Biochemist: The target is a GGDEF domain-containing protein from Acinetobacter baumannii: MICAAQDARTLGAVLYVDIDNFKTVNDARGHAVGDQLLRIAAGRLVAVVGAQGSVARLGGDEFVILLDDLGLDACGATARALAVAERIRATLADKMLIEDQRYYATTSIGVALTARLPSVESVHD

The starting design is a 68-residue minibinder: MKEFPLTVYGEDGDEFDFFYTISEEGIRLIRIESEKGKKVPERILRLFKSEEFLEALWEVLKERVLNR

Where do they meet?

Structural biologist: Mostly on the target's β-sheet and neighbouring loops. The binder's first strand makes backbone hydrogen bonds with target V55 and R57, while its two helices cover a largely hydrophobic surface including target V14, Y16, V64 and L66. All the structures and effects on binding here are computed, reflecting a prediction model's assessment of the interface rather than any measurement.

Biochemist: The first round combines F48R, A56K and L57F. Binder F48 rests on target S54, A56 and L66, binder A56 on target V14 and T114, and binder L57 on target V64. What happens?

Structural biologist: Computed binding goes down sharply, so the starting design remains the parent, our best so far. The binder shifts, and although F57 reaches target V14, Y16 and V64, neither R48 nor K56 finds a lasting partner. Charges probably suit this greasy surface poorly, but the three effects can't be separated.

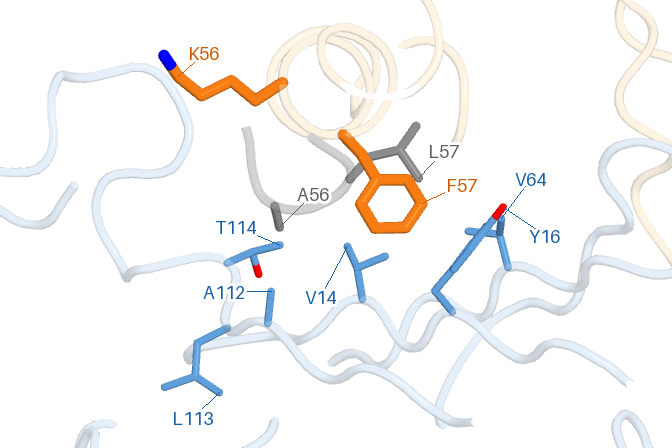
L57F and A56K near target V14, Y16, V64 and T114, with old side chains gray, new ones orange and target residues blue. Each close-up shows one of several predicted models, with close polar atoms joined by dashes; some don't hold up in repeat predictions, and the text doesn't count them.

Biochemist: Binder R64 leans on target Y16, hydrogen-bonds to it and forms a salt bridge with target E62. What about R64K?

Structural biologist: Predicted affinity is about the same, and the parent stays. Lysine still lies against target Y16 and pairs with D18 instead, so one salt bridge may substitute for the other.

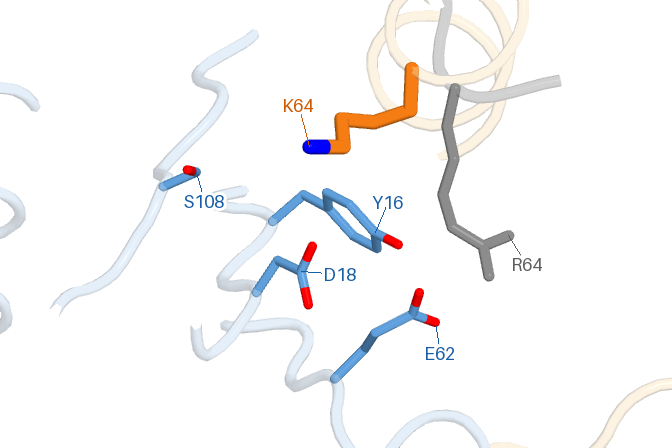
R64K with target Y16, D18 and E62.

Biochemist: And F48I alone, replacing the ring that sits on target S54, A56 and L66?

Structural biologist: That is expected to be a much weaker binder. Isoleucine only grazes target L66, and binder F53 loses contact with target V64. Being hydrophobic is apparently insufficient here, since a shorter, branched side chain can't cover the same area as the ring.

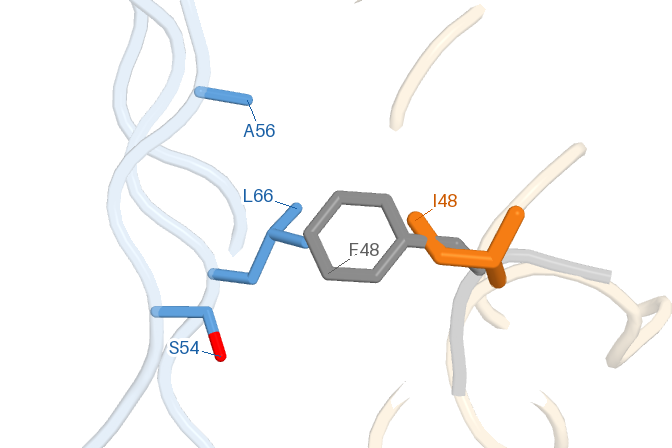
F48I beside target S54, A56 and L66.

Biochemist: Binder R43 makes a salt bridge with target D68. How does R43H fare?

Structural biologist: It scores level with the parent and isn't kept. Histidine has no persistent contact with the target, which suggests that the bridge contributes little, as is common for charge pairs exposed to water.

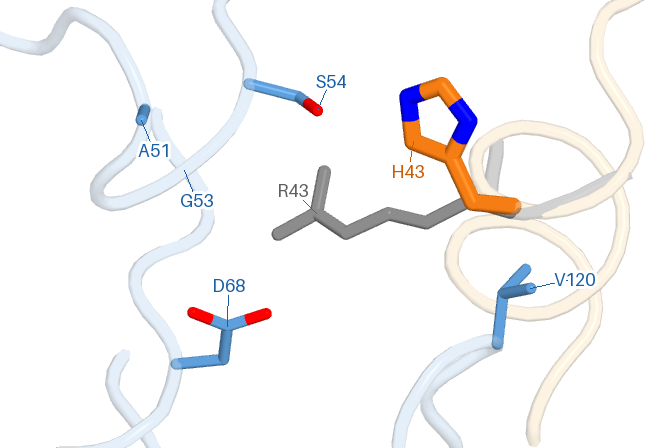
R43H with target A51, G53 and D68.

Biochemist: I44V shortens a residue that just brushes target S54. Does it matter?

Structural biologist: Computed binding hardly moves, so isoleucine stays. Valine gives up that glancing contact, which was presumably worth little.

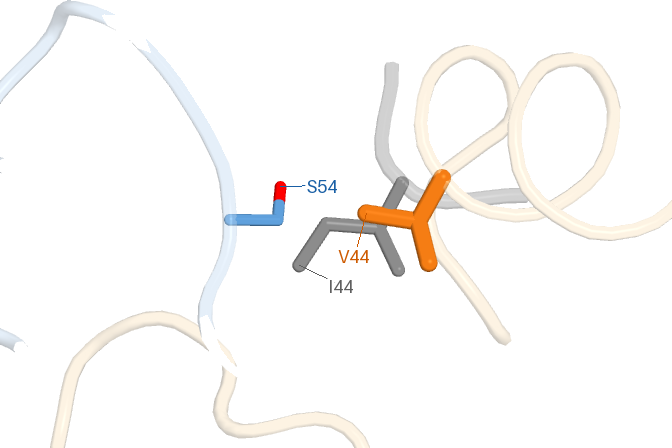
I44V near target S54.

Biochemist: On the binder's first strand, V8 sits against target A56. What does V8F do?

Structural biologist: It is expected to reduce affinity. The ring settles on target S54 instead of A56, perhaps because it is too bulky for the space that valine occupies beside the paired strands.

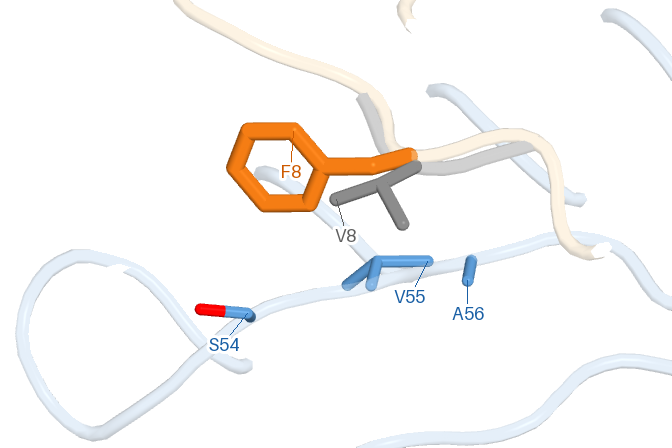
V8F alongside target S54, V55 and A56.

Biochemist: Next come P5I, R43P and A56P together. Binder P5 skims target R57, L58 and G59, binder R43 pairs with target D68, and binder A56 meets target V14 and T114.

Structural biologist: The combination ties with the parent in silico and is set aside. I5 remains peripheral, P43 loses the salt bridge, and P56 keeps only target T114. Binder L6, L57 and L61 also lose some packing. Prolines often disturb helices, and the contacts don't explain why these changes are tolerated.

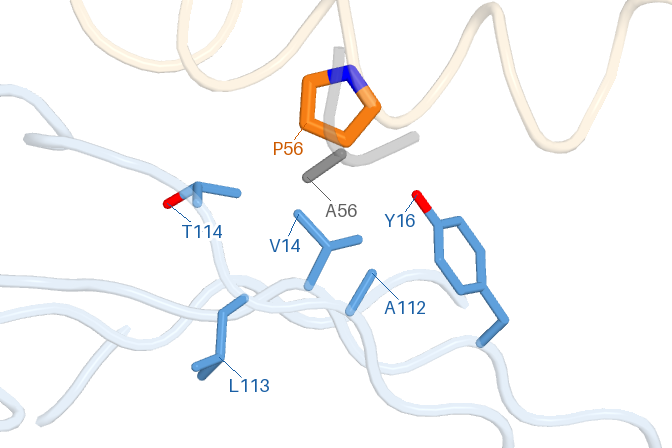
A56P with target V14, A112 and T114.

Biochemist: What about L6Y, R46P and R64E? Binder L6 nestles among target A56, L58 and V64, binder R46 has no regular partner, and binder R64 engages target Y16 and E62.

Structural biologist: This design scores far below the parent, and the prediction can't place it reliably on the target. Tyrosine might crowd the interface, proline might distort the first helix, and glutamate might repel target E62. This round can't distinguish those possibilities.

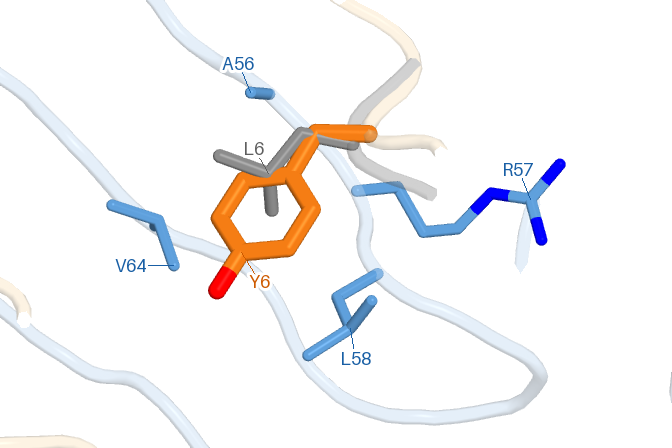
L6Y with target A56, L58 and V64.

Biochemist: Then P5A by itself, at the proline lightly touching target R57, L58 and G59?

Structural biologist: It is expected to enhance affinity, and the P5A design becomes the parent. Alanine makes the same faint contacts, so they don't account for the gain. Possibly the strand sits more comfortably without proline's backbone constraint, although isoleucine brings no net benefit in its earlier combination.

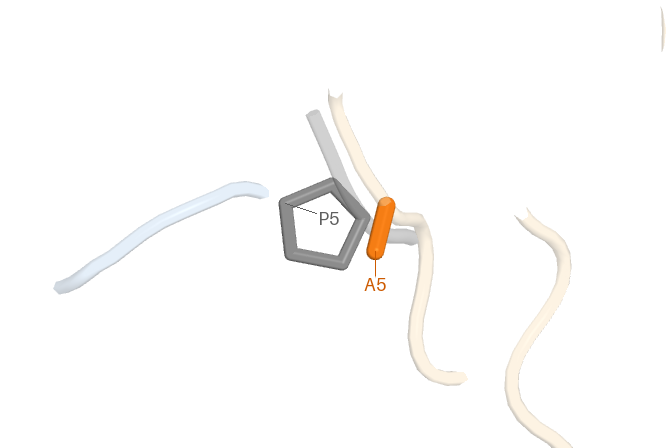
P5A, with no target residue near enough to be drawn.

Biochemist: Next door, L6R replaces the leucine that contacts target A56, L58 and V64. What is the result?

Structural biologist: Computed binding drops steeply, and no dependable bound arrangement emerges. The likely trouble is a long, charged side chain in a hydrophobic spot right beside the strand pairing.

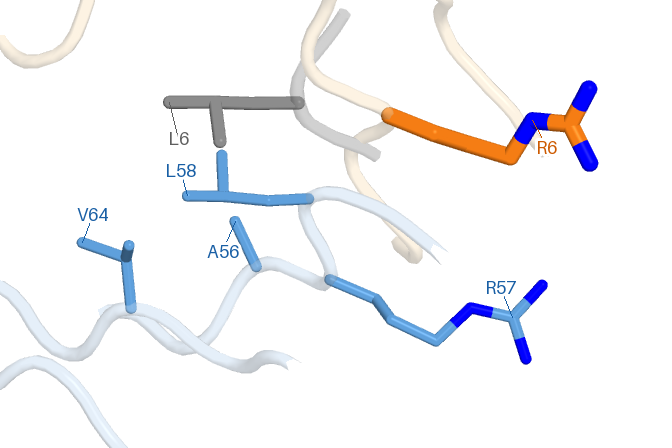
L6R among target A56, R57, L58 and V64.

Biochemist: And L6H, facing those same target residues?

Structural biologist: It also underperforms badly in silico, again with its placement uncertain. Histidine is smaller than arginine and usually neutral, so the position seems to need leucine's nonpolar character, its shape, or both. L6 stays.

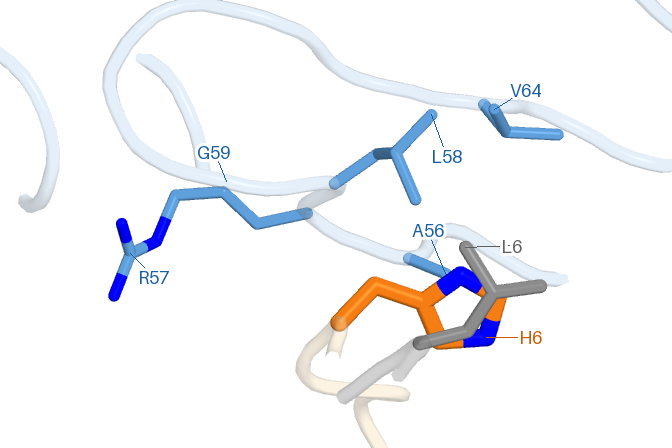
L6H near target A56, L58, G59 and V64.

Biochemist: In this parent, S50 in the loop between the binder's helices touches target P118. What does S50M give?

Structural biologist: A design expected to be a weaker binder. Methionine reaches target L66, while binder L47 loses that residue and binder F53 loses target V14. Some other contacts appear, but the longer side chain seems to displace useful packing by its neighbours.

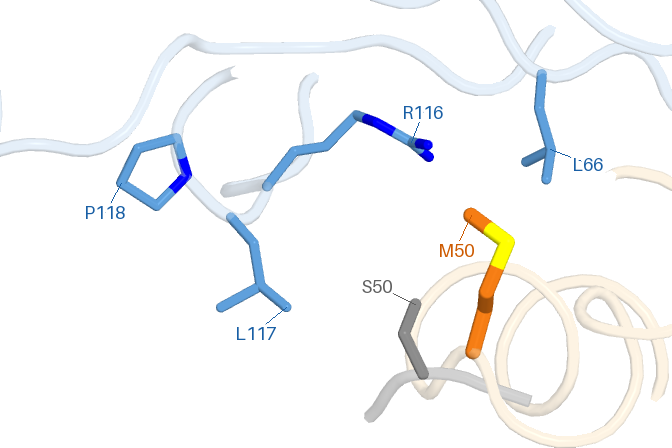
S50M with target L66, L117 and P118.

Biochemist: Binder V60, in the second helix, lies on target Y16 and A112. How about V60M?

Structural biologist: Predicted affinity is essentially unchanged, so the parent keeps valine. Methionine retains both contacts and extends to target V14, G110 and V111. The cost of ordering a flexible side chain may offset the extra packing.

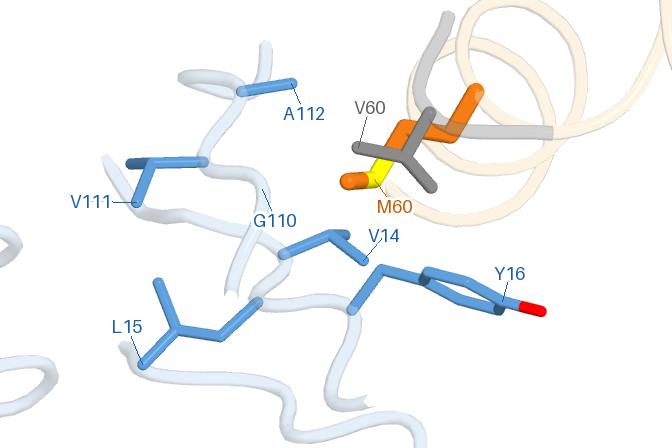
V60M against target V14, Y16, G110, V111 and A112.

Biochemist: Now A5V, A56G and V65I. Binder A5 grazes target R57 through G59, binder A56 rests on target V14 and T114, and binder V65 has no consistent contact.

Structural biologist: Together they score on a par with the parent, and none carries forward. V5 stays marginal, I65 still has no partner, and G56 only brushes target V14, A112 and T114. The methyl group of binder A56 looks dispensable, at least in this company.

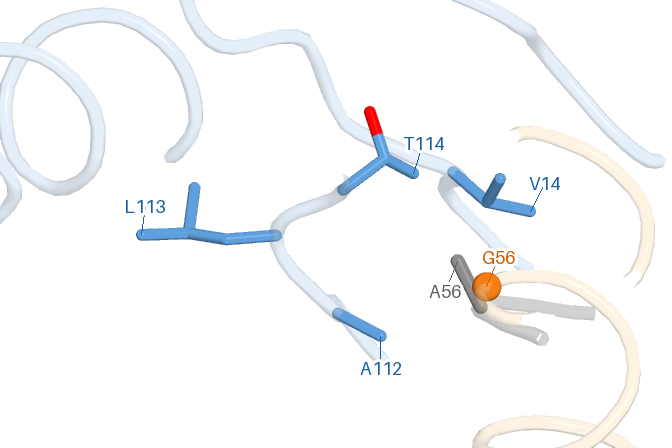
A56G beside target V14, A112 and T114.

Biochemist: Binder Y9 contacts target A42, V55, A56 and R57, with a hydrogen bond to R57 and a backbone one to V55. What happens with Y9W?

Structural biologist: Computed binding holds steady, and tyrosine stays. Tryptophan preserves the packing and backbone bond, adds target F63, and loses the hydrogen bond to target R57. The gain and loss may roughly cancel.

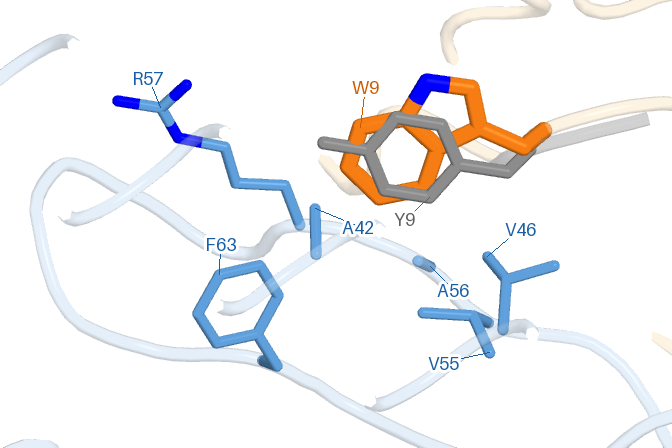
Y9W with target A42, V55, R57 and F63.

Biochemist: F48W changes the phenylalanine over target S54, A56 and L66. How does it compare?

Structural biologist: It is expected to be a stronger binder and becomes the parent, with P5A retained. Tryptophan keeps those contacts, adds target V55 and V64, and hydrogen-bonds to target S54. Elsewhere, a few contacts rearrange, including a new salt bridge from binder R68 to target E62. The indole probably suits this patch because it offers a broad hydrophobic face along with an NH for the serine.

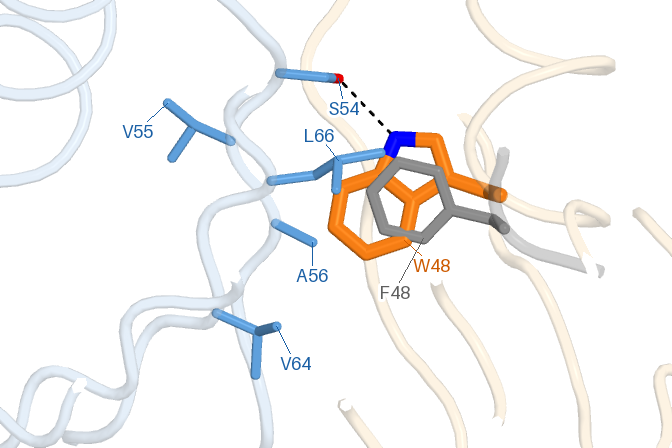
F48W over target S54, V55, A56, V64 and L66.

Biochemist: E55R, L57M and V60M all fall in the second helix. Binder E55 has no stable partner, while L57 touches target V64 and V60 now touches just target Y16. What do they do together?

Structural biologist: They outperform the parent in silico, and all three carry forward. R55 makes no lasting contact, M57 stays on target V64, and M60 spreads across target Y16, G110, V111 and A112. Binder E52 and F53 also gain contacts with the target loop around L117. It is tempting to credit M60, but V60M alone is neutral in an earlier parent, so the gain may come from the other mutations or from the combination.

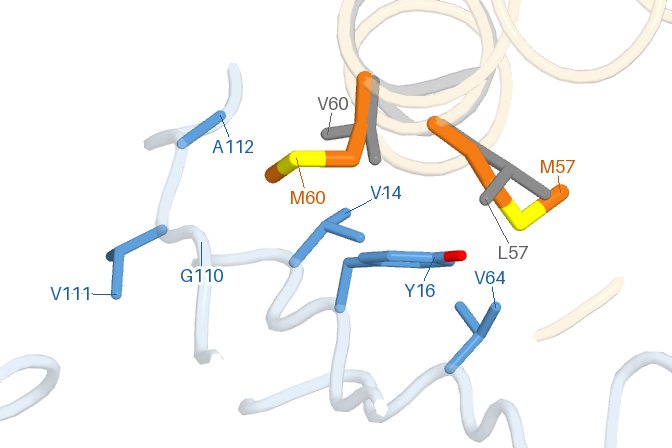
V60M and L57M with target Y16, V64, G110, V111 and A112.

Biochemist: In this parent, what does W48F do? The tryptophan hydrogen-bonds to target S54 and also covers V55, A56, V64 and L66.

Structural biologist: The reversal is expected to reduce affinity greatly, so W48 stays. Phenylalanine loses the hydrogen bond and the reach to target V55 and V64, and contacts along the binder's first helix reshuffle. That supports the idea that the indole's size and hydrogen bond are useful here.

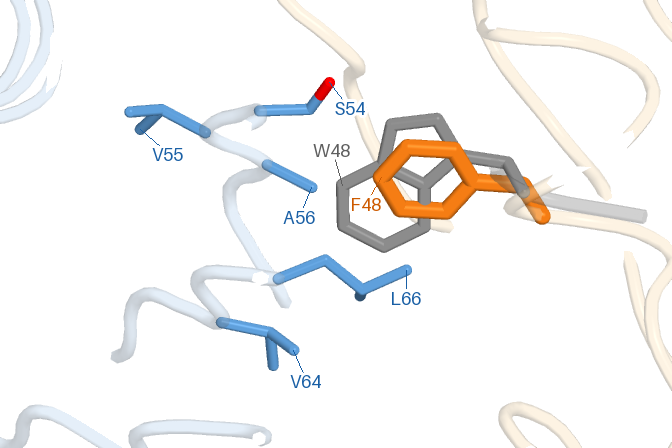
W48F near target S54, V55, A56, V64 and L66.

Biochemist: Binder R64 now simply rests against target Y16. What about R64L?

Structural biologist: There is no appreciable change in computed binding, and arginine is retained. Leucine lies against target Y16 too. As lysine is also tolerated, nonpolar contact with that ring may be all this position needs.

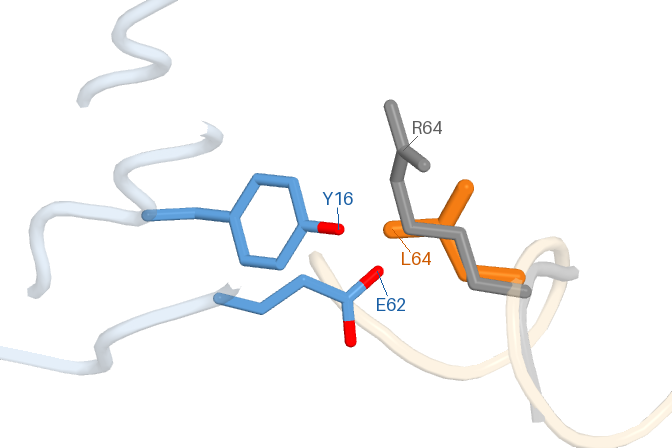
R64L with target Y16 and E62.

Biochemist: Which design comes out best overall?

Structural biologist: The one carrying P5A, F48W, E55R, L57M and V60M. It is expected to be a much stronger binder than the starting design, and its interface is predicted with confidence. Its sequence is: MKEFALTVYGEDGDEFDFFYTISEEGIRLIRIESEKGKKVPERILRLWKSEEFLRAMWEMLKERVLNR

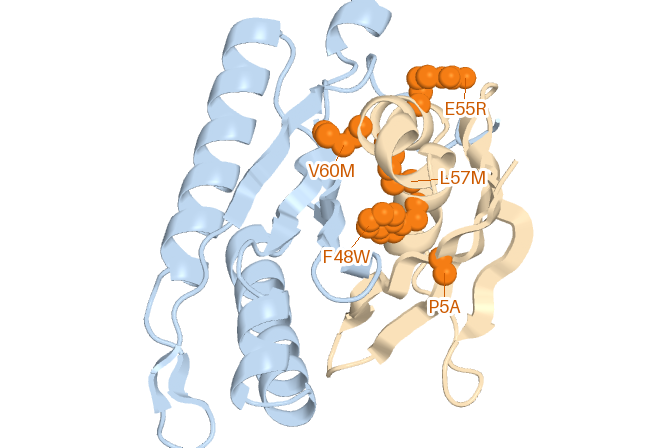
The final complex, with the target pale blue, the binder pale orange and the side chains that differ from the start as orange spheres.

Biochemist: So what does this target want from a binder?

Structural biologist: The predictions favor a paired strand beside a broad hydrophobic contact. On the strand, binder T7 and Y9 make backbone hydrogen bonds with target R57 and V55. The preferred side chains are alanine over proline at position 5, leucine at 6, a compact valine at 8, and tyrosine or tryptophan at 9.

In the helices, the clearest preference is tryptophan at binder position 48, covering target V55, A56, V64 and L66 while bonding to S54. Binder F53, M57, M60 and L61 extend the nonpolar surface from target L66 across to Y16, though the methionines are favored only as a set with R55. Binder positions 43, 44 and 64 look more forgiving, and the starting salt bridges appear to add little.

The predictions argue against arginine or histidine at binder position 6, a bulky ring at 8, a side chain smaller than tryptophan at 48, and methionine at 50, where it seems to compete with its neighbours for the target's surface.